Binder design against a DUF559 domain-containing protein from Gloeocapsopsis

Target sequence: MPALSDTYSTNIQHILSDALTSAGIEHIQNHCLDGYHFNFAFPGHKLIVEVDSNKYSGNLYKKAEQKADDQQRDARLNQLGYQVIRYSNQAVKNSTKGVVLSIQRHLLACQAQKTK

Starting minibinder: SRLLRAMRRERNVFALLLEVLGEASRVVKDPKDMKKIDAVIIAFGYAFQQSGKDDPSDKEIDKLVDKAVKNLKKDGYDVFSDKSVKLLKDILKE

Here is the predicted structure of the unmutated complex.
């Protein structure tokens, strides 16, 4: 049922991808890095963006398991120099330009940290 | 506000928001401060998409910002002070 239950999440990812494209931001969807799959990666930048739902907020076991998995993934990517940023489905849907601008700020910060 | 109309026209929105937010967050290297800047930017986006008008009143802007902050707290962005909320409202009323 993941594919059927993910129709809403796929639509949200499409909203963000279209907005990133309209802003001229090159990105890769469903990027595989270090054996993990991520919603968005940005060529030339060590930045990963995930769009997460709160659908497990009422289930303590699944919520705790997801949190532990995320912490492990984030720690591995941080060791590789990556920053991982998460946005809720609500933020992407209801503040699309705000999310895009937040991403652009982080991309600029990544470029500024590339010293000679 | 002029800012909301500019955001709807989609020209140089990134540069405009960075100019506005740069005064509030000049030197940001602390992850907590970066998350505050993200929260403020996303709150701008909420107000933009929920306004539905080119020129909402000051009172409508207050309500939009309060709602955006409430939604961001649900998303785990509990980083707004009364001062930062007032700053966001003042910027959107410009």
């Amino acid at each position: 049922m993941p594919a059927l239950s993910d129709t809403y999440s796929t639509n949200i990812q499409h909203i963000l991808s279209d907005a990133l494209t309209s802003a001229g931001i090159e990105h890769i969807q469903n990027h595989c890095l270090d054996g993990y799959h991520f919603n968005f990666a940005f060529p030339g930048h060590k930045l990963i963006v995930e769009v997460d739902s709160n659908k497990y907020s009422g289930n303590l076991y699944k919520k705790a398991e997801q949190k532990a998995d995320d912490q492990q993934r984030d720690a591995r990517l941080n060791q590789l120099g990556y920053q991982v940023i998460r946005y809720s489905n609500q933020a992407v849907k209801n503040s699309t330009k705000g999310v895009v601008l937040s991403i652009q700020r982080h991309l600029l910060a990544c470029q500024a940290q590339k010293t000679k | 506000s002029r800012l909301l109309r500019a955001m709807r026209r989609e020209r140089n929105v990134f540069a405009l928001l960075l100019e506005v937010l740069g005064e509030a967050s000049r030197v940001v290297k602390d992850p907590k401060d970066m998350k505050k800047i993200d929260a403020v930017i996303i709150a701008f986006g909420y107000a933009f998409q929920q306004s539905g008008k080119d020129d909402p009143s000051d009172k409508e802007i207050d309500k939009l910002v309060d709602k955006a902050v409430k939604n961001l707290k649900k998303d785990g962005y509990d980083v707004f002070s009364d001062k930062s909320v007032k700053l966001l409202k003042d910027i959107l009323k410009e």

All structures and binding outcomes here are computed predictions, untested by experiment.

Step 1. Consider G45M. Relative to the starting design, our first reference, predicted affinity is sharply lowered. Gly45, on binder helix 3, grazes the target's Asn94, Ser95 and Gly98, whereas the methionine variant has no reliable pose. Glycine lets a helix approach its partner closely, and there is probably no room here for a long side chain.

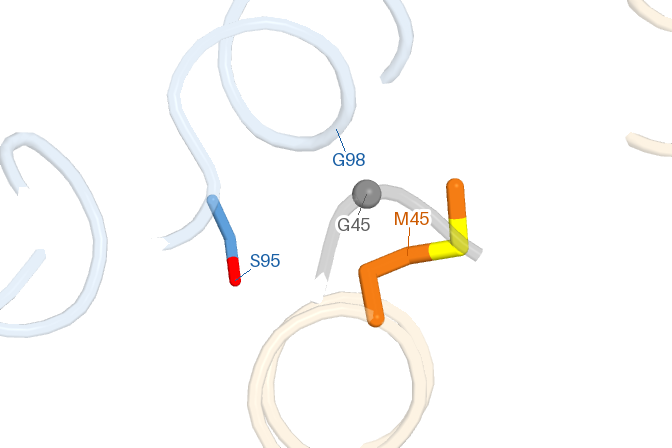
G45M by target Ser95 and Gly98, with the old side chain gray, the new orange and target residues blue. These views use one predicted model apiece and draw its polar contacts as dashes; the discussion ignores those that don't recur across predictions.

Step 2. Checked in silico, D38Q with K74L looks like a large downgrade. The binder's Asp38 forms a salt bridge with target Arg105 and hydrogen bonds with Ser102 and His106, while its Lys74 makes no lasting contact. The variant cannot be placed with confidence. Losing the carboxylate is the likelier cause, though the pair does not isolate it.

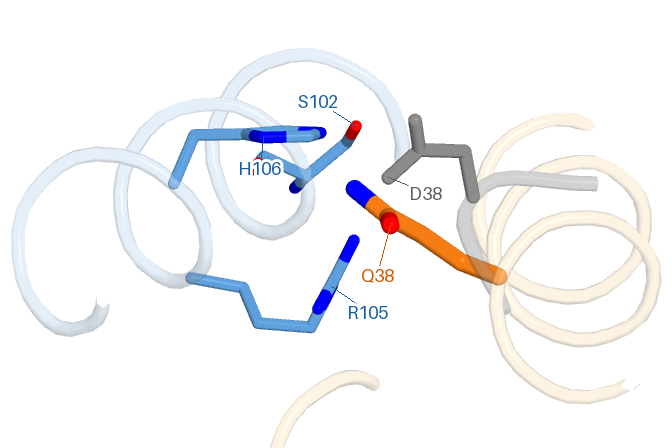
D38Q laid onto the earlier pose, with target Ser102, Arg105 and His106.

Step 3. So, G45S versus the reference: the variant is predicted to bind more weakly. Glycine's light contact with target Asn94, Ser95 and Gly98 gives way to an uncertain pose. Serine costs less than methionine, which suggests a tight space where the penalty grows with size.

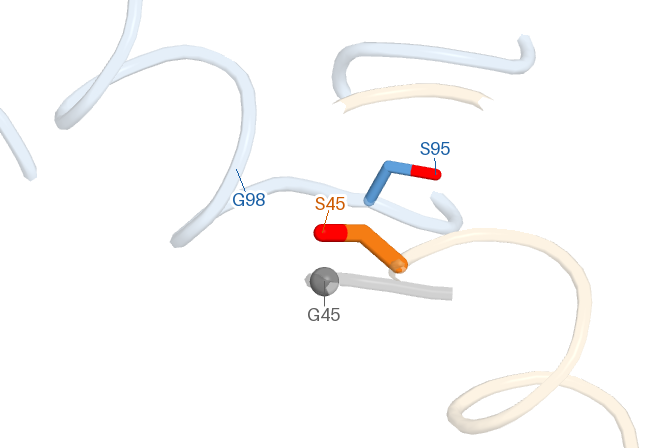
G45S beside target Ser95 and Gly98.

Step 4. Consider D38E. Predicted affinity falls far below that of the reference. Glutamate keeps the charge, yet no dependable pose remains. Its extra methylene probably pushes the carboxylate past the spot where aspartate engages target Ser102, Arg105 and His106 together.

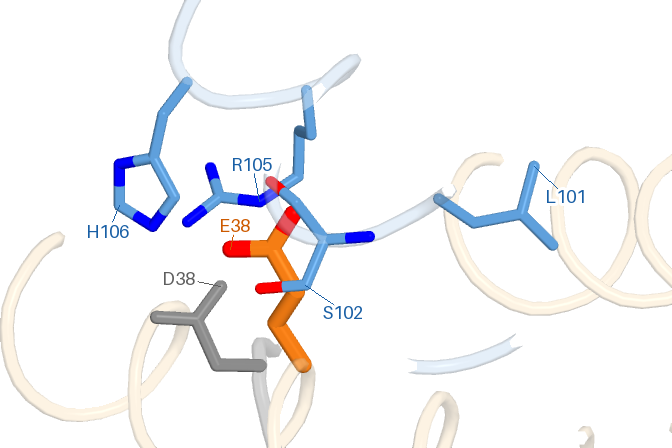
D38E laid onto the earlier pose, with target Leu101, Ser102, Arg105 and His106.

Step 5. Modelled together, F14R and I37Q look like a severe downgrade. In the reference, binder Phe14 rests against target Leu101 and Gln104, and binder Ile37 against target Arg105. The variant finds no clear pose. Both edits swap a hydrophobic side chain for a polar one, so either could spoil the packing.

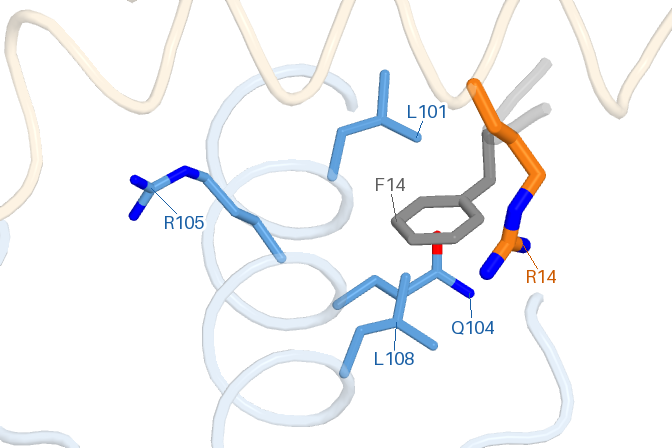
F14R near target Leu101, Gln104, Arg105 and Leu108.

Step 6. Now E10Q with I42F versus the reference: predicted binding is weaker. Binder Glu10 lies in a loop without a regular partner, while Ile42 on helix 3 touches target Tyr87 and makes a backbone hydrogen bond to target Ser95. The new pose is uncertain. A rigid ring may crowd this site, but the loop edit could also contribute.

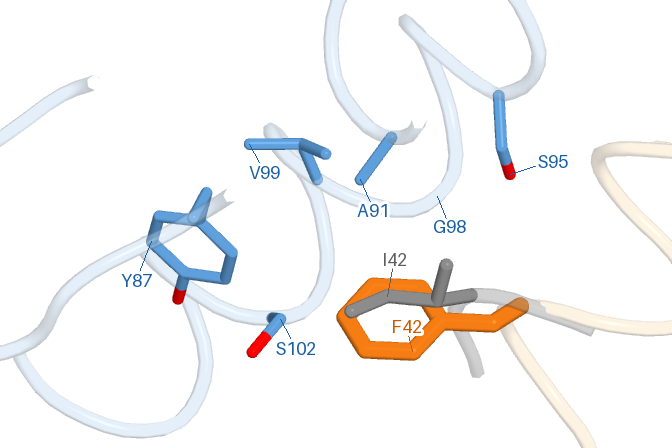
I42F among target Tyr87, Ser95, Gly98 and Val99.

Step 7. Consider M34S. Predicted affinity is raised, and this variant becomes the reference. Binder Met34 lies against target Arg105 and hydrogen bonds to it through the backbone. Serine keeps that bond and trades the packing for another hydrogen bond, and binder Ser25 also gains one to Arg105. A small hydroxyl seems to suit the polar end of this arginine.

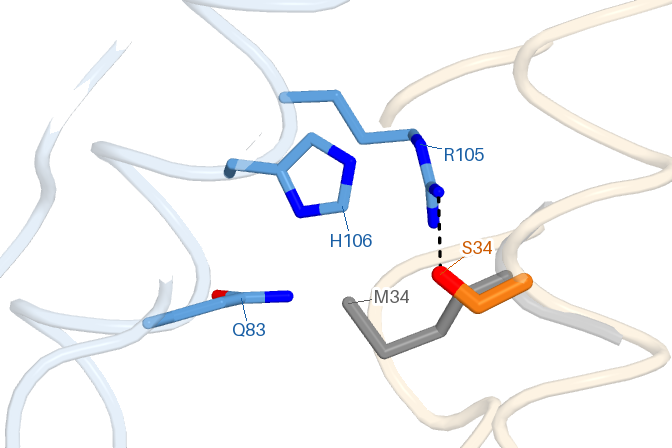
M34S with target Gln83, Arg105 and His106.

Step 8. In silico, S34R with I37R looks like a major downgrade. Binder Ser34 and Ile37 both hold target Arg105, and with arginines in their place no trustworthy pose emerges. Bulk and positive charge beside a positive target residue plausibly explain the loss, although each edit's share is unknown.

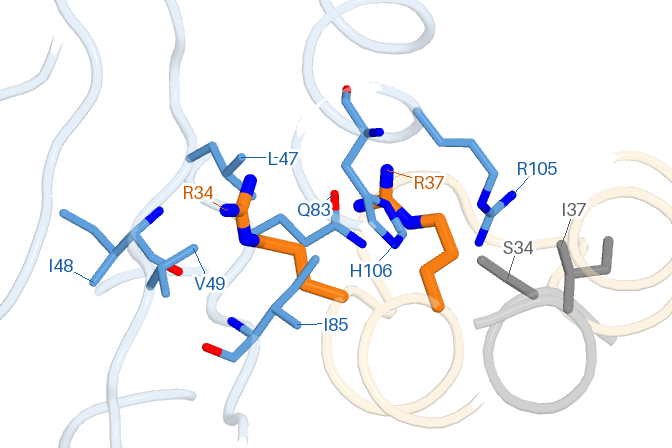
S34R and I37R laid onto the earlier pose, with target residues including Gln83, Arg105 and His106.

Step 9. So, Q49R with Y77L versus the reference: the variant is expected to bind far more weakly. Binder Gln49 hydrogen bonds to the target backbone at Lys93 and Thr96 and leans on Asn94, whereas binder Tyr77 only brushes target Arg86 and Tyr87. The variant's placement is unresolved. Losing the glutamine's bonds is the more obvious suspect.

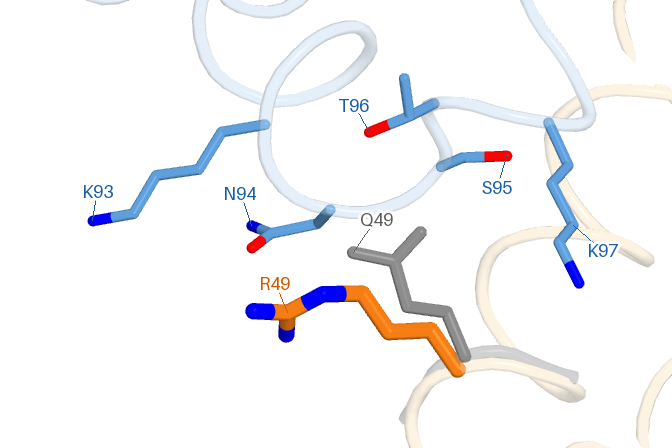
Q49R beside target Lys93 through Lys97.

Step 10. Consider K29R with Q49N. Relative to the reference, computed affinity is lowered. Binder position 29 has no stable contact before or after. The shorter Asn49 still touches target Asn94 and bonds to its backbone, but the bonds to Lys93 and Thr96 disappear, as does binder Gln50's packing against Asn94. The amide apparently needs glutamine's reach.

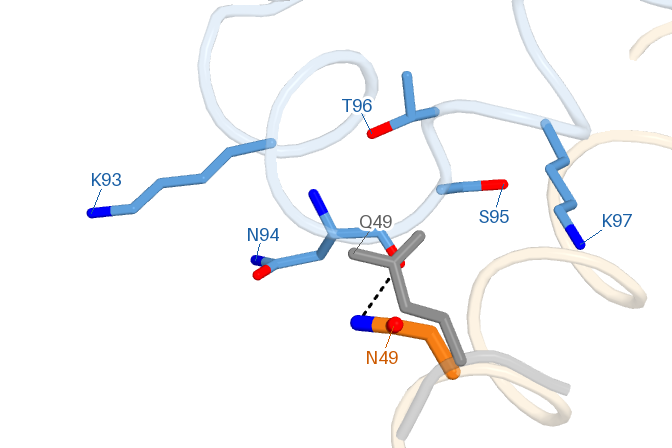
Q49N beside target Lys93 through Lys97.

Step 11. Checked computationally, Q49E looks like a downgrade. Glutamate only skims target Asn94 through Lys97, and the contacts made by binder Ser25 and Gln50 are lost too. It matches glutamine in length but lacks the amide hydrogens, so it presumably cannot donate to the target's backbone carbonyls.

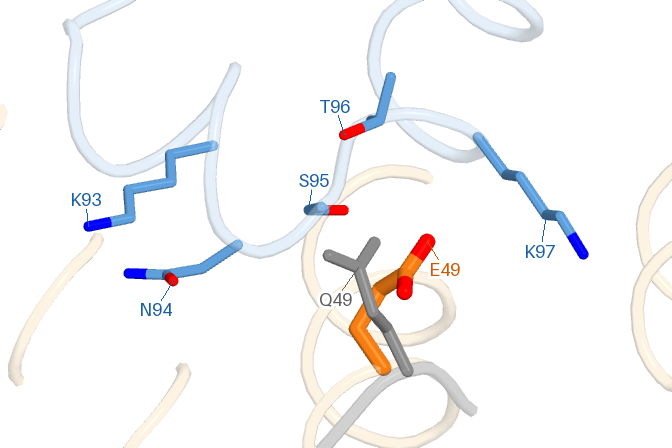
Q49E beside target Lys93 through Lys97.

Step 12. Now I41R with Y77V versus the reference: modelled binding is much weaker. Binder Ile41 covers target Gly98, Leu101 and Ser102, while binder Tyr77 is peripheral. No convincing pose survives. Burying a charge against this helix face is probably costly, though the two edits are not separated.

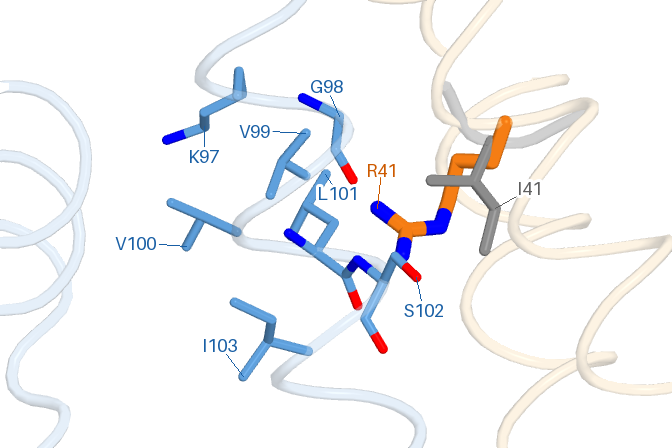
I41R laid onto the earlier pose, with target Lys97 through Ile103.

Step 13. Consider G22V with S34R. Predicted affinity drops steeply. Gly22 on binder helix 2 just reaches target Arg105, the partner of binder Ser34, and the variant has no settled pose. Either larger side chain could crowd Arg105, and the new arginine could also repel it.

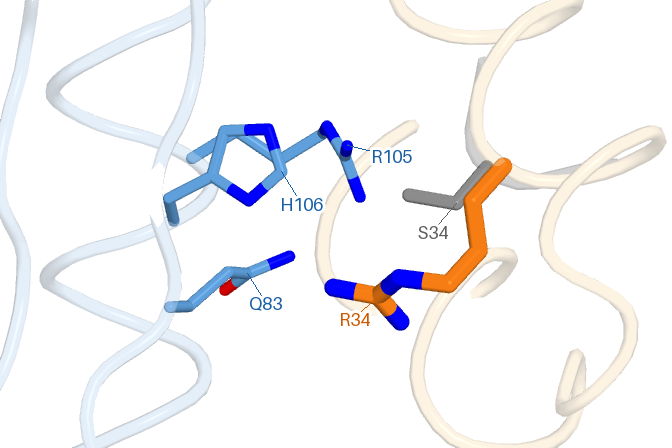
S34R with target Gln83, Arg105 and His106.

Step 14. In silico, I42L with S84D looks like a large upgrade, and both edits enter the reference. Binder Leu42 keeps the backbone bond to target Ser95 but nestles against Gly98 and Val99 instead of Tyr87. The pose shifts: binder Val13 and Leu17 meet target Lys97, and binder Leu21 replaces Leu18 in packing against target Leu101. Binder Ser25 loses its bond to target Arg105, and binder Ile41 its contact with target Ser102. Leucine's different branching may seat the helix better. Binder position 84 stays out of steady contact, but an indirect contribution cannot be excluded.

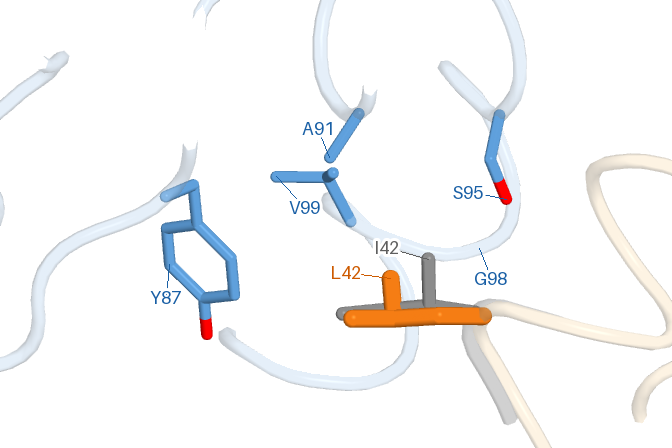
I42L among target Tyr87, Ser95, Gly98 and Val99.

Step 15. So, F14L with S34A versus the new reference: the variant is predicted to bind much more weakly. In the reference, binder Phe14 lies on target Lys97, and binder Ser34 bonds to target Arg105. The edits remove a ring and a hydroxyl, and either loss may explain why no reliable pose is found.

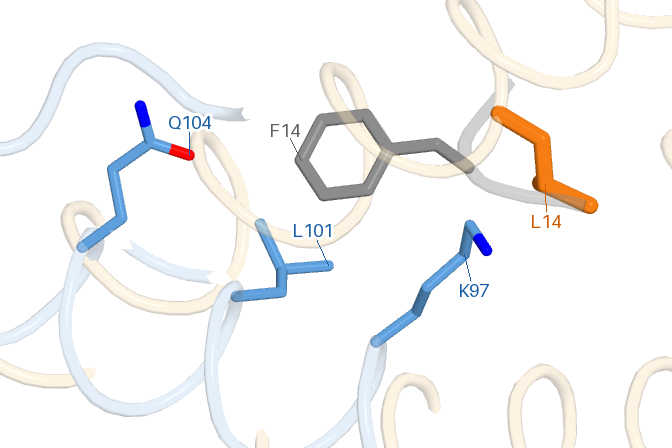
F14L laid onto the earlier pose, with target Lys97, Leu101 and Gln104.

Step 16. Consider L42K. Predicted affinity is greatly lowered. Leucine's fit against target Gly98 and Val99 gives way to an undetermined pose. This lone edit suggests that the patch needs a nonpolar partner, since burying lysine means stripping water from its charge.

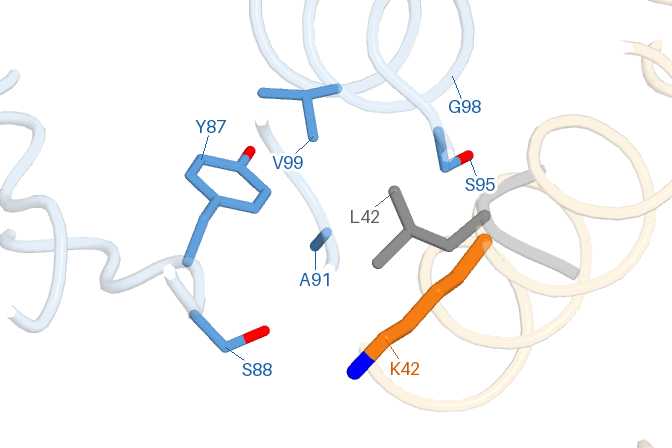
L42K laid onto the earlier pose, with target Tyr87, Ser95, Gly98 and Val99.

Step 17. Modelled together, S34W and D38N look like a heavy downgrade. Binder Ser34 and Asp38 both grip target Arg105, and the variant cannot be positioned reliably. Tryptophan adds considerable bulk and asparagine removes the salt bridge's charge, so either may disrupt this polar cluster.

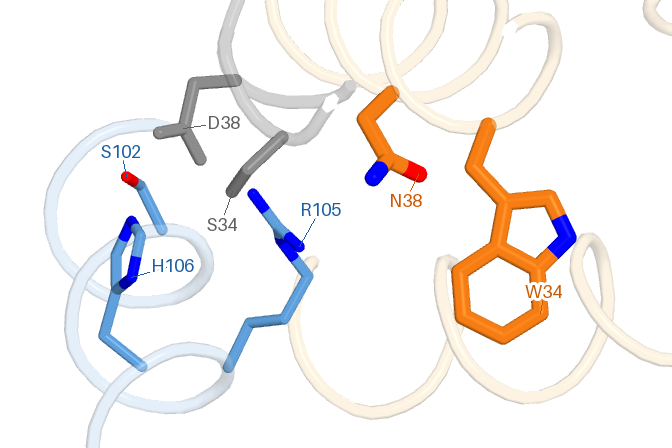
D38N and S34W laid onto the earlier pose, with target Ser102, Arg105 and His106.

Step 18. Now A6L with L18A versus the reference: the variant is predicted to bind more tightly, and both edits are kept. Binder Leu18 only grazes target Leu101, and neither new residue makes a steady contact, so direct contacts do not explain the gain. The pose moves, however. Binder Met7 now packs against target Lys97 and makes a backbone hydrogen bond to it, taking over from binder Val13, Phe14 and Leu17, while Val13 reaches target Ala23. The edits may act by resettling the binder's helices.

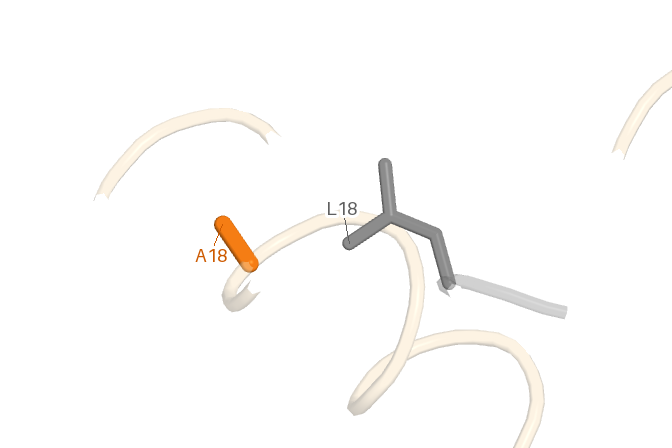
L18A, with the old binder laid onto the new pose.

Step 19. Consider M7L with D38G. Relative to the reference, computed affinity is far lower. The edits replace binder Met7, the partner of target Lys97, and delete the carboxylate that holds target Ser102, Arg105 and His106. No credible pose remains. This agrees with the other edits of binder Asp38, though M7L may share the blame.

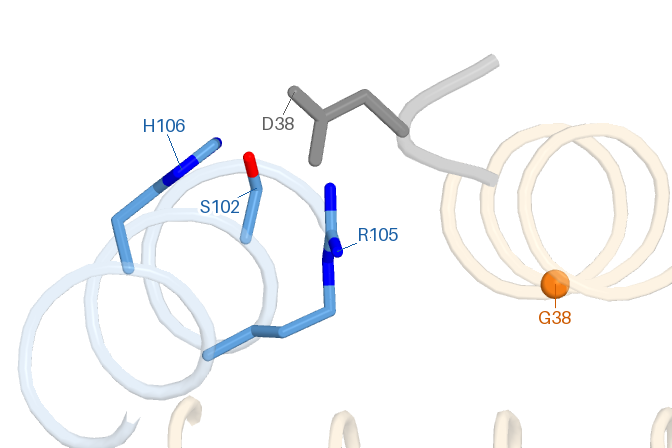
D38G laid onto the earlier pose, with target Ser102, Arg105 and His106.

The best design is the reference from step 18, which carries A6L, L18A, M34S, I42L and S84D. Its interface is modelled with confidence, and it is predicted to bind far better than the start.

Final sequence: SRLLRLMRRERNVFALLAEVLGEASRVVKDPKDSKKIDAVILAFGYAFQQSGKDDPSDKEIDKLVDKAVKNLKKDGYDVFSDKDVKLLKDILKE

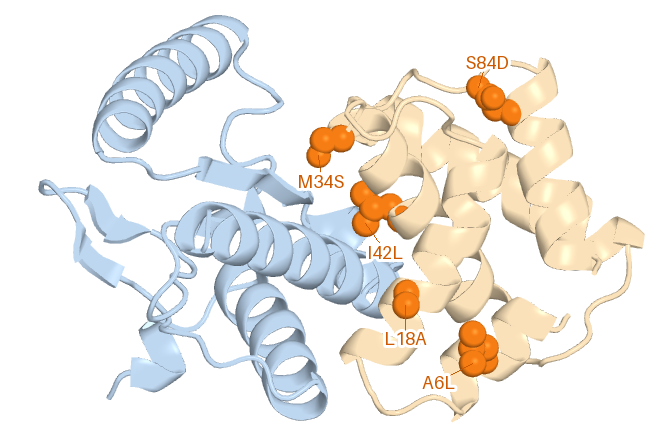
The final complex, with the target pale blue, the binder pale orange and side chains that differ from the start as orange spheres.

The predictions favor a binder that lays helix 3 along the target from Gln90 to His106, with polar anchors flanking a nonpolar middle. At one end they favor aspartate at binder position 38, where even glutamate fails, with serine at 34 and isoleucine at 37, all gathered around target Arg105. In the middle, they favor aliphatic side chains, binder Ile41 and Leu42, over target Gly98, Val99 and Leu101, followed by glycine at binder position 45. At the other end, binder Gln49 appears to supply the length and hydrogen bond donor that the target backbone needs.

In the final model, binder Tyr46, Asn71 and Asp75 add hydrogen bonds to target Gln90, though no edit tests them, and hydrophobic residues on binder helices 1 and 2 cover target Lys97, Leu101 and Gln104. The predictions argue against adding a side chain at binder position 45, a positive charge at 42, or a shorter or acidic residue at 49. On the weaker evidence of paired edits, they also discourage arginine at 14, 34, 37, 41 and 49, and aromatic bulk at 34 and 42.